The target is a PIN domain-containing protein from Pseudomonadota.

Target sequence: MSMSVLLECEWVLRACYALQSCDIEASFREFLRLENISAADNALAQRVLDAYASGLDFADALHAAQCPVGERFVTFDKRLVRGASKAGLRGVTLLKA

Starting binder: SPLLPALSVLAIAIAIYAIENGVDIDPELQRALDEFKSALRAFKRAVRAAERDPSDEARAEAERLREKTRRTHEKAVPMLQRWVASQ

Computed backbone of the complex, before any changes:
Amino acid sequence: MSMSVLLECEWVLRACYALQSCDIEASFREFLRLENISAADNALAQRVLDAYASGLDFADALHAAQCPVGERFVTFDKRLVRGASKAGLRGVTLLKA
Amino acid sequence: SPLLPALSVLAIAIAIYAIENGVDIDPELQRALDEFKSALRAFKRAVRAAERDPSDEARAEAERLREKTRRTHEKAVPMLQRWVASQ
């Protein structure tokens, strides 16, 4: 199951159904318990949900969680850089145009 | 309960992803999913537009498209459930 599916789902739940991030997080964690997904996909999803619970929006949480320890992720998005830093994720760096 | 809407949204998104990866589906379900995708895309554009240039008109358009997105999703859910049951 692709993380892009969760990204789309979060946006719909928040924007169309006005769910709070804590409810979306709980729902996604329950979904992961019910589905038979690979250990690697589950581990990534749990890292994304941990970052999301810390206050990152879901797109930022996804991008930051996909950056392994010791690697760099370069972005134009100032909000992602600040959010990743606030969440304790490392290696997310702003690229100026 | 927030779990029920969340699970139905997840089911629709998984089906869309499967279609994009080559799974054949019933043409009527395909059309319903395309309507949802189109409504969602338009809603995202309207939300971004209202963030860039806030106005009562921009907010009203975004709300109209939010409702359309919900309606197209709700139409597709029972069709998807029937298709899944037939697999």
């Amino acid at each position: 199951m692709s993380m892009s599916v969760l990204l789309e789902c979060e946006w719909v739940l928040r924007a169309c159904y006005a769910l709070q991030s804590c409810d979306i997080e709980a729902s996604f964690r329950e979904f992961l318990r019910l589905e038979n997904i690979s250990a690697a996909d589950n581990a990534l999803a749990q890292r994304v949900l941990d970052a999301y619970a810390s206050g990152l929006d879901f797109a930022d949480a996804l991008h930051a969680a996909q950056c392994p320890v010791g690697e760099r992720f370069v972005t134009f998005d100032k909000r992602l850089v600040r959010g990743a830093s606030k969440a304790g994720l490392r290696g997310v760096t702003l690229l100026k145009a | 309960s927030p779990l029920l809407p969340a699970l139905s949204v997840l089911a629709i998104a998984i089906a869309i992803y499967a279609i994009e990866n080559g799974v054949d589906i019933d043409p009527e379900l395909q059309r319903a999913l395309d309507e949802f995708k189109s409504a969602l895309r338009a809603f995202k554009r309207a939300v971004r537009a209202a963030e860039r240039d806030p106005s009562d008109e921009a907010r009203a358009e975004a709300e109209r498209l939010r409702e359309k997105t919900r309606r197209t999703h709700e139409k597709a859910v029972p069709m998807l459930q029937r298709w899944v049951a037939s697999q």

All structures and outcomes here are computed rather than measured, with each change in binding reflecting how a structure prediction model scores that mutant's interface.

## Mutant 1: position 40

What happens on changing the binder's Leu40 to Ile, where the leucine in helix 2 rests against the target's Trp11 and Val12?

The mutation is predicted to be neutral and is not kept. Isoleucine holds Val12 but lets go of Trp11, and the binder shifts on the target. Trading one hydrophobic shape for another seems to offer little here.

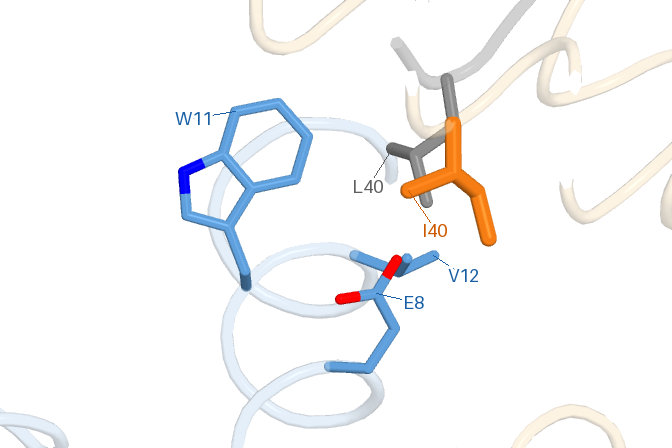
Leu40 to Ile beside the target's Glu8, Trp11 and Val12, with the old side chain gray, the new one orange and target residues blue. Each close-up shows one of several predicted models, with close polar atoms joined by dashes; the text goes by what most predictions agree on, which may be fewer bonds.

## Mutant 2: position 7

Leu7, in the binder's helix 1, lies against the target's Phe31. How does Leu7 to Met fare?

It comes out level in the prediction, so the starting design stays. Methionine meets the same ring, probably serving as an equivalent nonpolar partner.

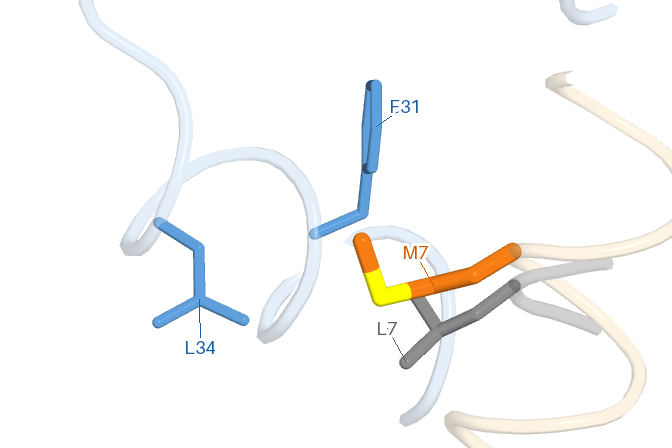
Leu7 to Met, with the target's Phe31 and Leu34.

## Mutant 3: position 17

The binder's Tyr17, in helix 1, touches Ser2 and Val5 near the target's N-terminus. What does Tyr17 to Glu do?

This mutant is a far better predicted binder and becomes the best design so far. Glutamate hydrogen-bonds to Ser2 while staying against Val5, and the binder's Ile14 now reaches the target's Met1. A flexible hydrogen-bond acceptor likely suits this polar chain end better than a bulky ring does.

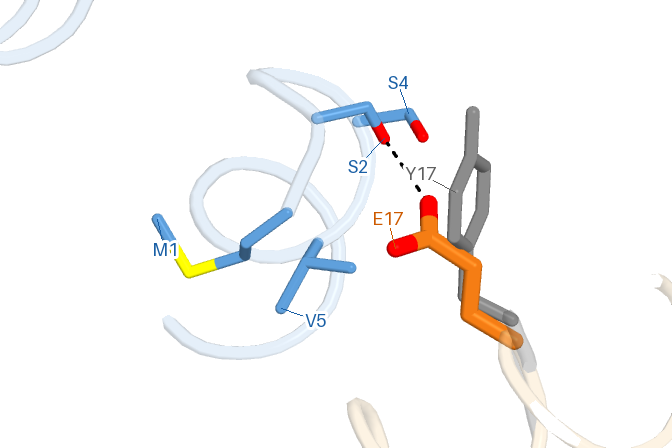
Tyr17 to Glu, with the target's Met1, Ser2, Ser4 and Val5.

## Mutant 4: positions 7 and 40

What comes of pairing Leu7 to Phe, next to the target's Phe31, with Leu40 to Asn, next to its Trp11 and Val12?

The pair is predicted to improve binding, and both mutations are carried forward. Phe7 spreads across the target's Glu30, Phe31 and Leu34, while Asn40 trades nonpolar contact for a hydrogen bond to Trp11, whose ring NH is a natural donor. Either change could help, and this mutant cannot separate them.

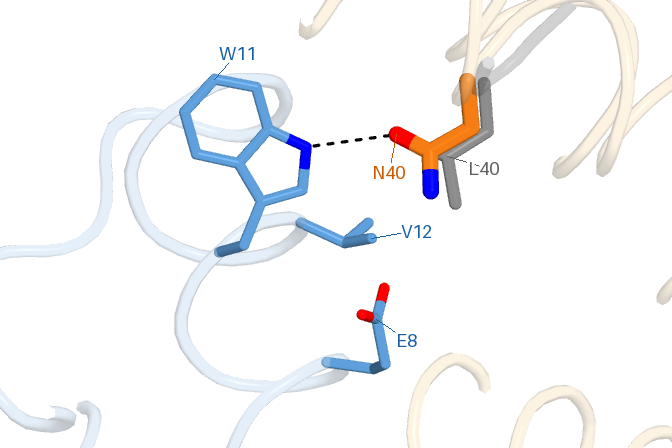
Leu40 to Asn, with the target's Glu8, Trp11 and Val12.

## Mutant 5: positions 6 and 74

The binder's Ala6 sits against the target's Leu13, and Glu74 in helix 3 only grazes the target's Tyr17. What is the effect of Ala6 to Glu with Glu74 to Gln?

The mutant comes out behind in the prediction and is dropped. Glu6 leaves Leu13 for the target's Leu19 and Ser27, and the binder's Leu3 loses Ser27. Gln74 remains peripheral. A long, charged side chain in a snug spot is the likelier culprit, though neither mutation is tested alone.

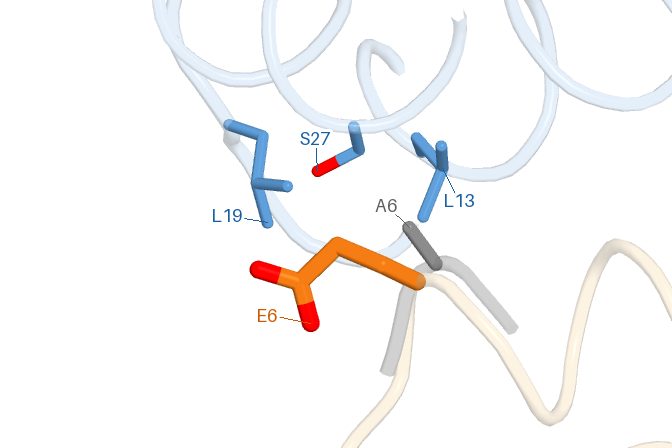
Ala6 to Glu, with the target's Leu13, Leu19 and Ser27.

## Mutant 6: position 40

The binder's Asn40 hydrogen-bonds to the target's Trp11. Where does Asn40 to Val leave the design?

It is inferior by the score, so asparagine stays. Valine touches the target's Val12 but cannot form the bond to Trp11. This suggests that the polar contact matters and that Asn40 contributed to the gain in mutant 4.

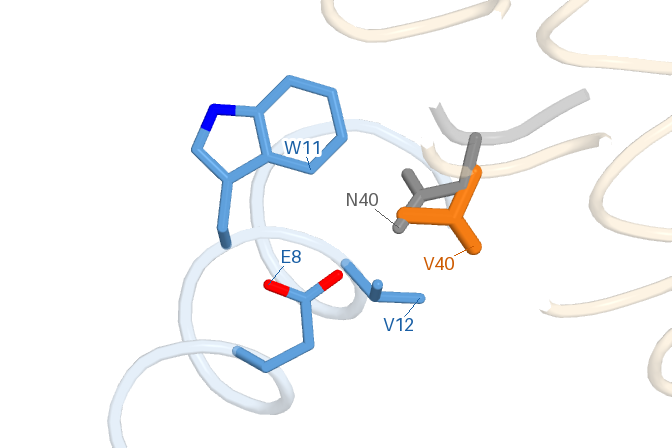
Asn40 to Val, with the target's Glu8, Trp11 and Val12.

## Mutant 7: position 5

Pro5, early in the binder's helix 1, just brushes the target's Leu13. What follows from Pro5 to Leu?

The mutation is predicted to be beneficial and joins the best design so far. Leucine settles against the target's Leu13 and Tyr17, and the binder's Arg70 gains a hydrogen bond to the backbone of the target's Cys16. The longer side chain probably covers a hydrophobic patch that proline could hardly reach.

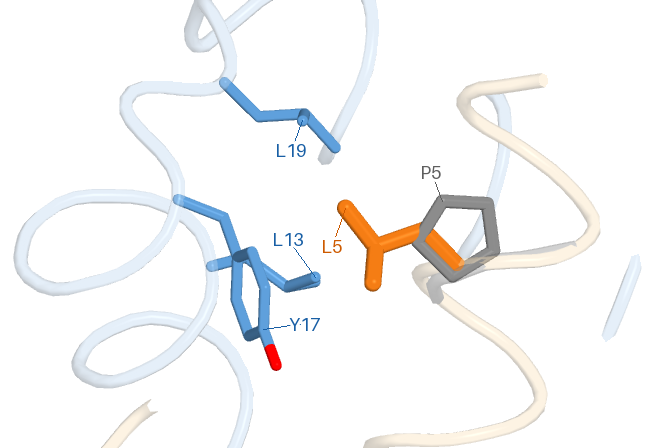
Pro5 to Leu, with the target's Leu13, Tyr17 and Leu19.

## Mutant 8: positions 47 and 66

The binder's Val47 touches the target's Trp11, while Arg66 in helix 3 hydrogen-bonds to the backbone of the target's Ala15 and Cys16. How do Val47 to Lys and Arg66 to Leu work together?

Predicted binding is about unchanged, and neither is kept. Lys47 still lies on Trp11, presumably through its carbon chain, and Leu66 touches Cys16 without hydrogen bonding. The arginine's bonds look dispensable, unless the two mutations offset each other.

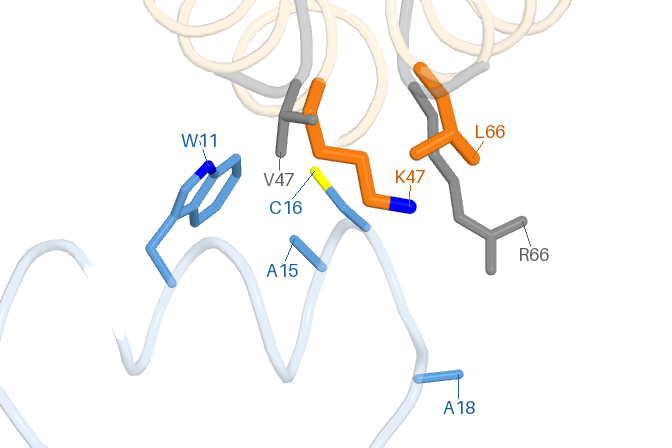
Arg66 to Leu and Val47 to Lys, with the target's Trp11, Ala15, Cys16 and Ala18.

## Mutant 9: position 6

What does Ala6 to Ile do at the spot where the binder's alanine meets the target's Leu13?

It gives a poorer predicted binder, and alanine remains. Isoleucine keeps Leu13 and adds the target's Leu19 and Ser27, but the binder's Pro2 loses the target's Asp23, and its Leu3 loses Ser27 and Glu30. The extra bulk seems to pry the start of helix 1 away, so even an uncharged side chain can be too large here.

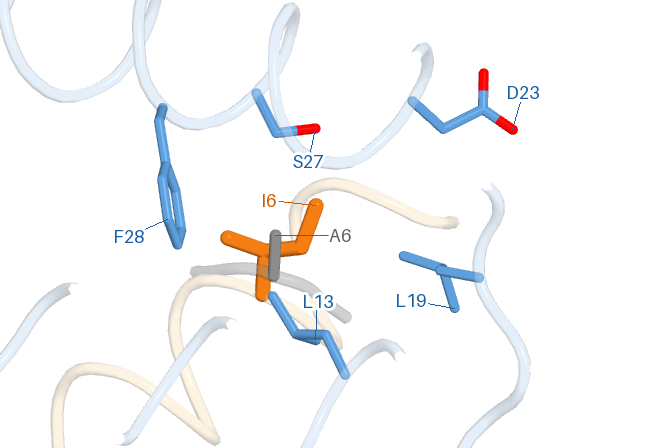
Ala6 to Ile, with the target's Leu13, Leu19, Asp23, Ser27 and Phe28.

## Mutant 10: positions 13 and 70

The binder's Ala13 is in faint contact with the target's Val5 and Cys9. Its Arg70 lies along the target's Cys16 and Tyr17, bonding to the Cys16 backbone. What results from Ala13 to Leu with Arg70 to Glu?

The score is much the same, and the pair is set aside. Leu13 reaches the target's Glu8 and Cys9, while Glu70 retains only Tyr17. Both positions may be tolerant, or a gain at one may mask a loss at the other.

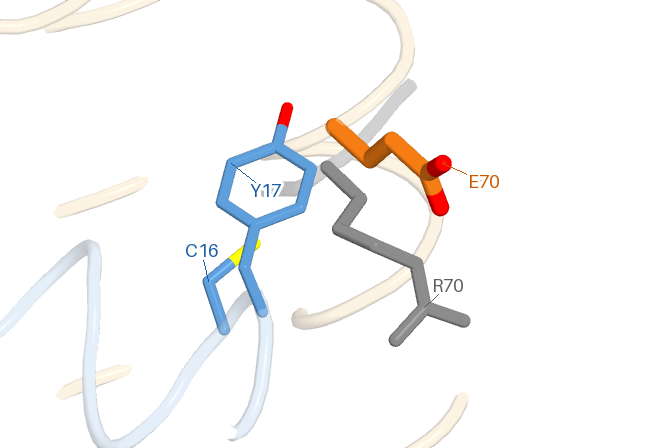
Arg70 to Glu, with the target's Cys16 and Tyr17.

## Mutant 11: position 17

The binder's Glu17 touches the target's Val5 and hydrogen-bonds to both the side chain and backbone of Ser2. How does Glu17 to Gln compare?

It is neither ahead nor behind in the prediction, so glutamate stays. Glutamine gives up the backbone bond but preserves the Ser2 side-chain bond and the Val5 contact. The advantage over tyrosine thus seems to come from shape and hydrogen bonding rather than negative charge.

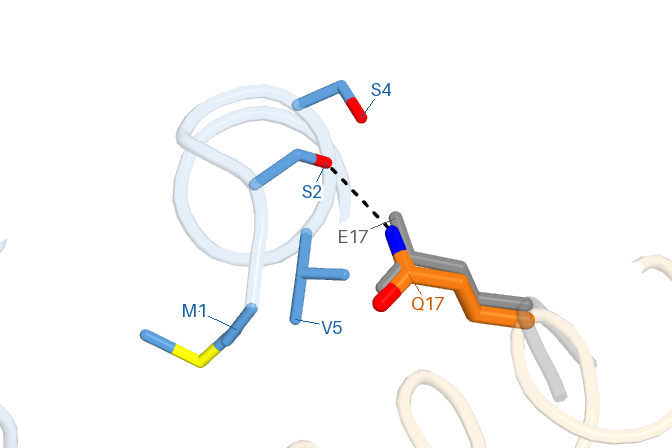
Glu17 to Gln, with the target's Met1, Ser2, Ser4 and Val5.

## Mutant 12: position 5

With the binder's Leu5 lying against the target's Leu13 and Tyr17, what does Leu5 to Tyr bring?

The mutation is predicted to impair binding and is discarded. The ring meets the target's Tyr17 and Leu19 but misses Leu13, and the binder's Arg70 loses its backbone bond. As with proline, poor coverage of Leu13 may be the weakness.

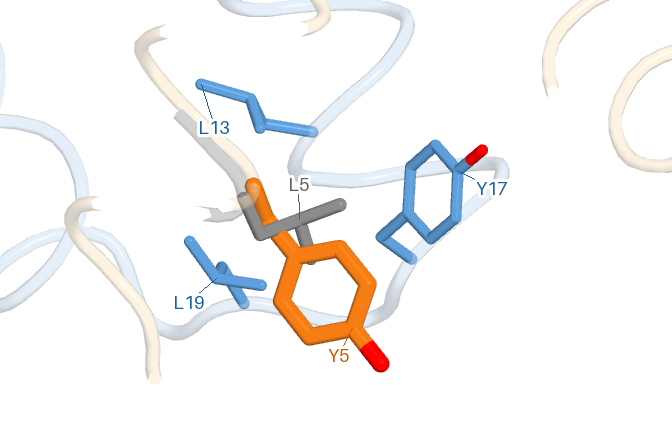
Leu5 to Tyr, with the target's Leu13, Tyr17 and Leu19.

## Mutant 13: positions 5 and 43

The binder's Leu5 covers the target's Leu13 and Tyr17, and Phe43 in helix 2 rests on the target's Trp11, Ala15 and Cys16. What about Leu5 to Asn with Phe43 to Tyr?

By the score this mutant is inferior, and it goes no further. Asn5 touches only Tyr17, whereas Tyr43 keeps the phenylalanine's partners. The binder's Glu17 and Arg70 also lose their bonds to the target backbone. Losing Leu13 fits the pattern at position 5, but the added hydroxyl at 43 could share the blame.

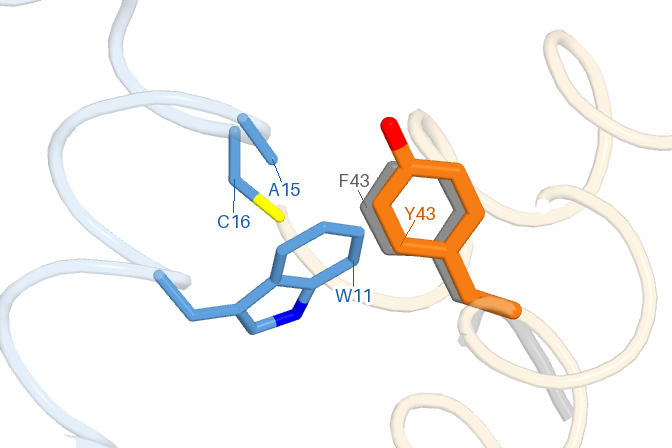
Phe43 to Tyr, with the target's Trp11, Ala15 and Cys16.

## Mutant 14: position 9

Val9, in the binder's helix 1, nestles among the target's Cys9, Val12 and Leu13. What is the outcome of Val9 to Gln?

The prediction marks it as deleterious, so valine is retained. Glutamine still meets Cys9 and Val12 but loses Leu13, and the binder's Arg70 loses its backbone bond. A polar amide with no hydrogen-bond partner is probably a poor match for this nonpolar surface.

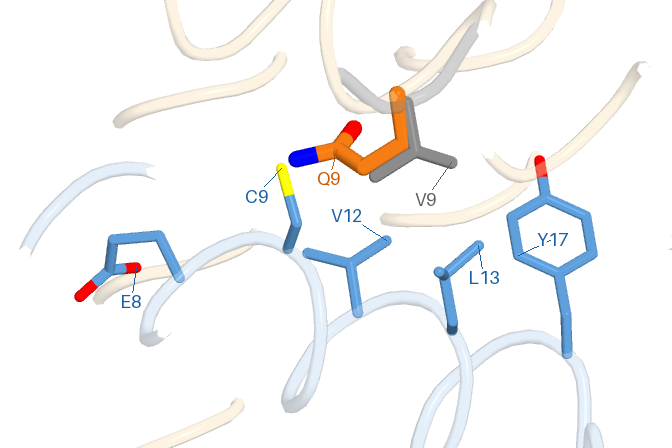
Val9 to Gln, with the target's Glu8, Cys9, Val12, Leu13 and Tyr17.

## Mutant 15: position 70

The binder's Arg70 touches the target's Cys16 and Tyr17 and bonds to the Cys16 backbone. What happens with Arg70 to Ile?

This is an equally good predicted binder, and the best design so far stands. Isoleucine touches both residues without the hydrogen bond. Loss of that bond is therefore unlikely to explain the setbacks at positions 5 and 9.

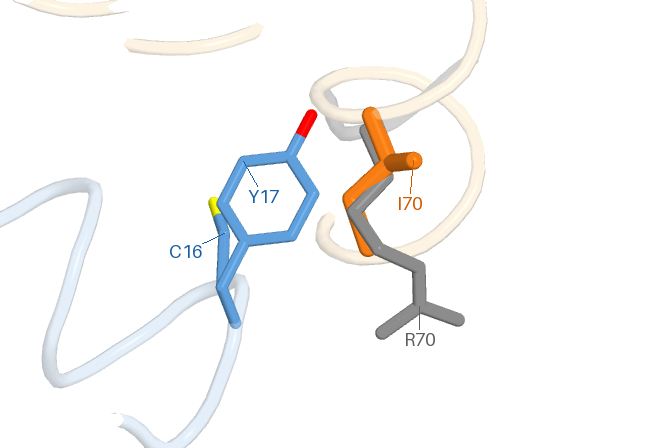
Arg70 to Ile, with the target's Cys16 and Tyr17.

## Mutant 16: position 70

How does Arg70 to Lys, which keeps a positive charge beside the target's Cys16 and Tyr17, turn out?

It is predicted to be neutral and is not adopted. Lysine also touches both residues without the backbone bond. With isoleucine doing as well, charge appears unimportant here.

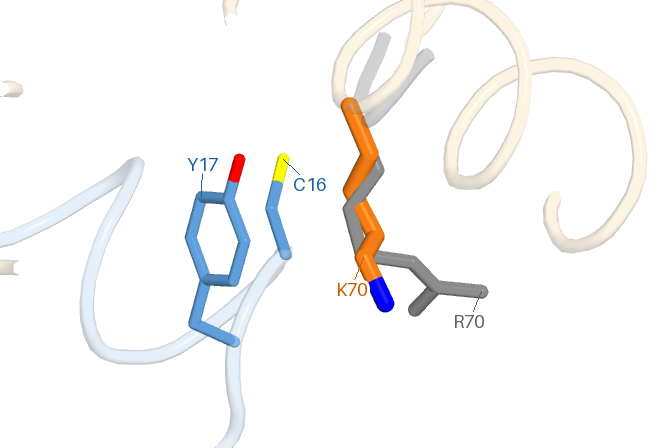
Arg70 to Lys, with the target's Cys16 and Tyr17.

## Mutant 17: position 66

The binder's Arg66 lies against the target's Cys16 and bonds to the backbone there and at Ala15. What does Arg66 to Lys change?

The mutant comes out even in the prediction, leaving arginine in place. Lysine keeps the Cys16 contact but none of the hydrogen bonds, supporting the hint from mutant 8 that they add little.

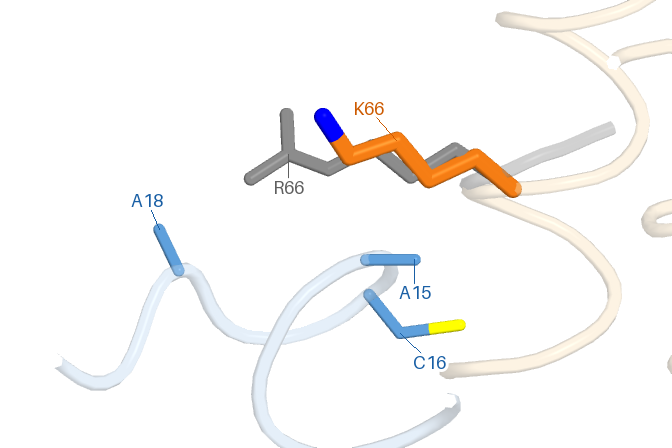
Arg66 to Lys, with the target's Ala15, Cys16 and Ala18.

## Mutant 18: positions 6 and 7

The binder's Ala6 meets the target's Leu13, and Phe7 spans the target's Glu30, Phe31 and Leu34. What is the result of Ala6 to Gly with Phe7 to Met?

Together they are predicted to impair binding, and neither is kept. Gly6 only skims the target's Leu13 and Ser27, while Met7 gains Ser27 but loses Leu34. The backbone of the binder's Pro2 forms a new hydrogen bond to Ser27. Thinner hydrophobic contact at either position, or glycine's tendency to loosen helices, could be responsible.

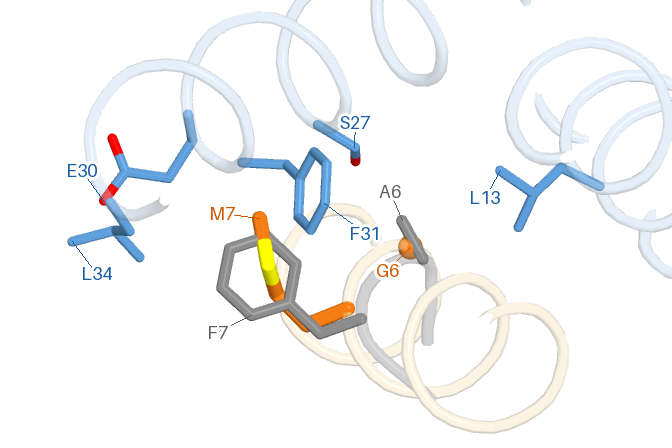
Phe7 to Met and Ala6 to Gly, with the target's Leu13, Ser27, Glu30, Phe31 and Leu34.

## What this target wants from a binder

The best design overall is mutant 7, which carries Pro5 to Leu, Leu7 to Phe, Tyr17 to Glu and Leu40 to Asn. It is a far better predicted binder than the starting design, and its interface is modelled with confidence.

Final binder: SPLLLAFSVLAIAIAIEAIENGVDIDPELQRALDEFKSANRAFKRAVRAAERDPSDEARAEAERLREKTRRTHEKAVPMLQRWVASQ

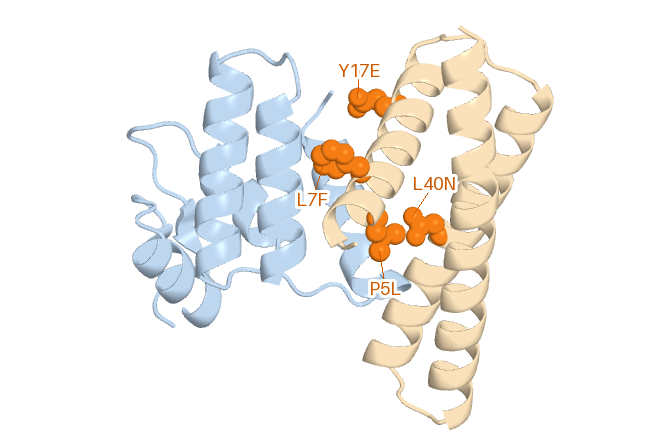
The whole final complex, with the target pale blue, the binder pale orange and the side chains that differ from the start as orange spheres.

The predictions favor a closely fitted hydrophobic face on the binder's helix 1, with leucine at 5, a small alanine at 6 and valine at 9 all meeting the target's Leu13. Phenylalanine at 7 covers the target's Phe31 and Leu34, though its own benefit is never isolated. The binder's Leu10 and Ile14, both untested, also touch Phe31.

Polar side chains are favored at binder position 17, where glutamate or glutamine bonds to the target's Ser2, and at 40, where asparagine bonds to the target's Trp11. The binder's Phe43, Lys44 and Val47 also surround that tryptophan, and Lys44 forms an untested salt bridge with the target's Glu8. In helix 3, positions 66 and 70 contact the target's Cys16 but appear not to need arginine.

The predictions argue against tyrosine at binder positions 5 and 17, extra bulk at 6, glutamine at 9, and valine in place of asparagine at 40.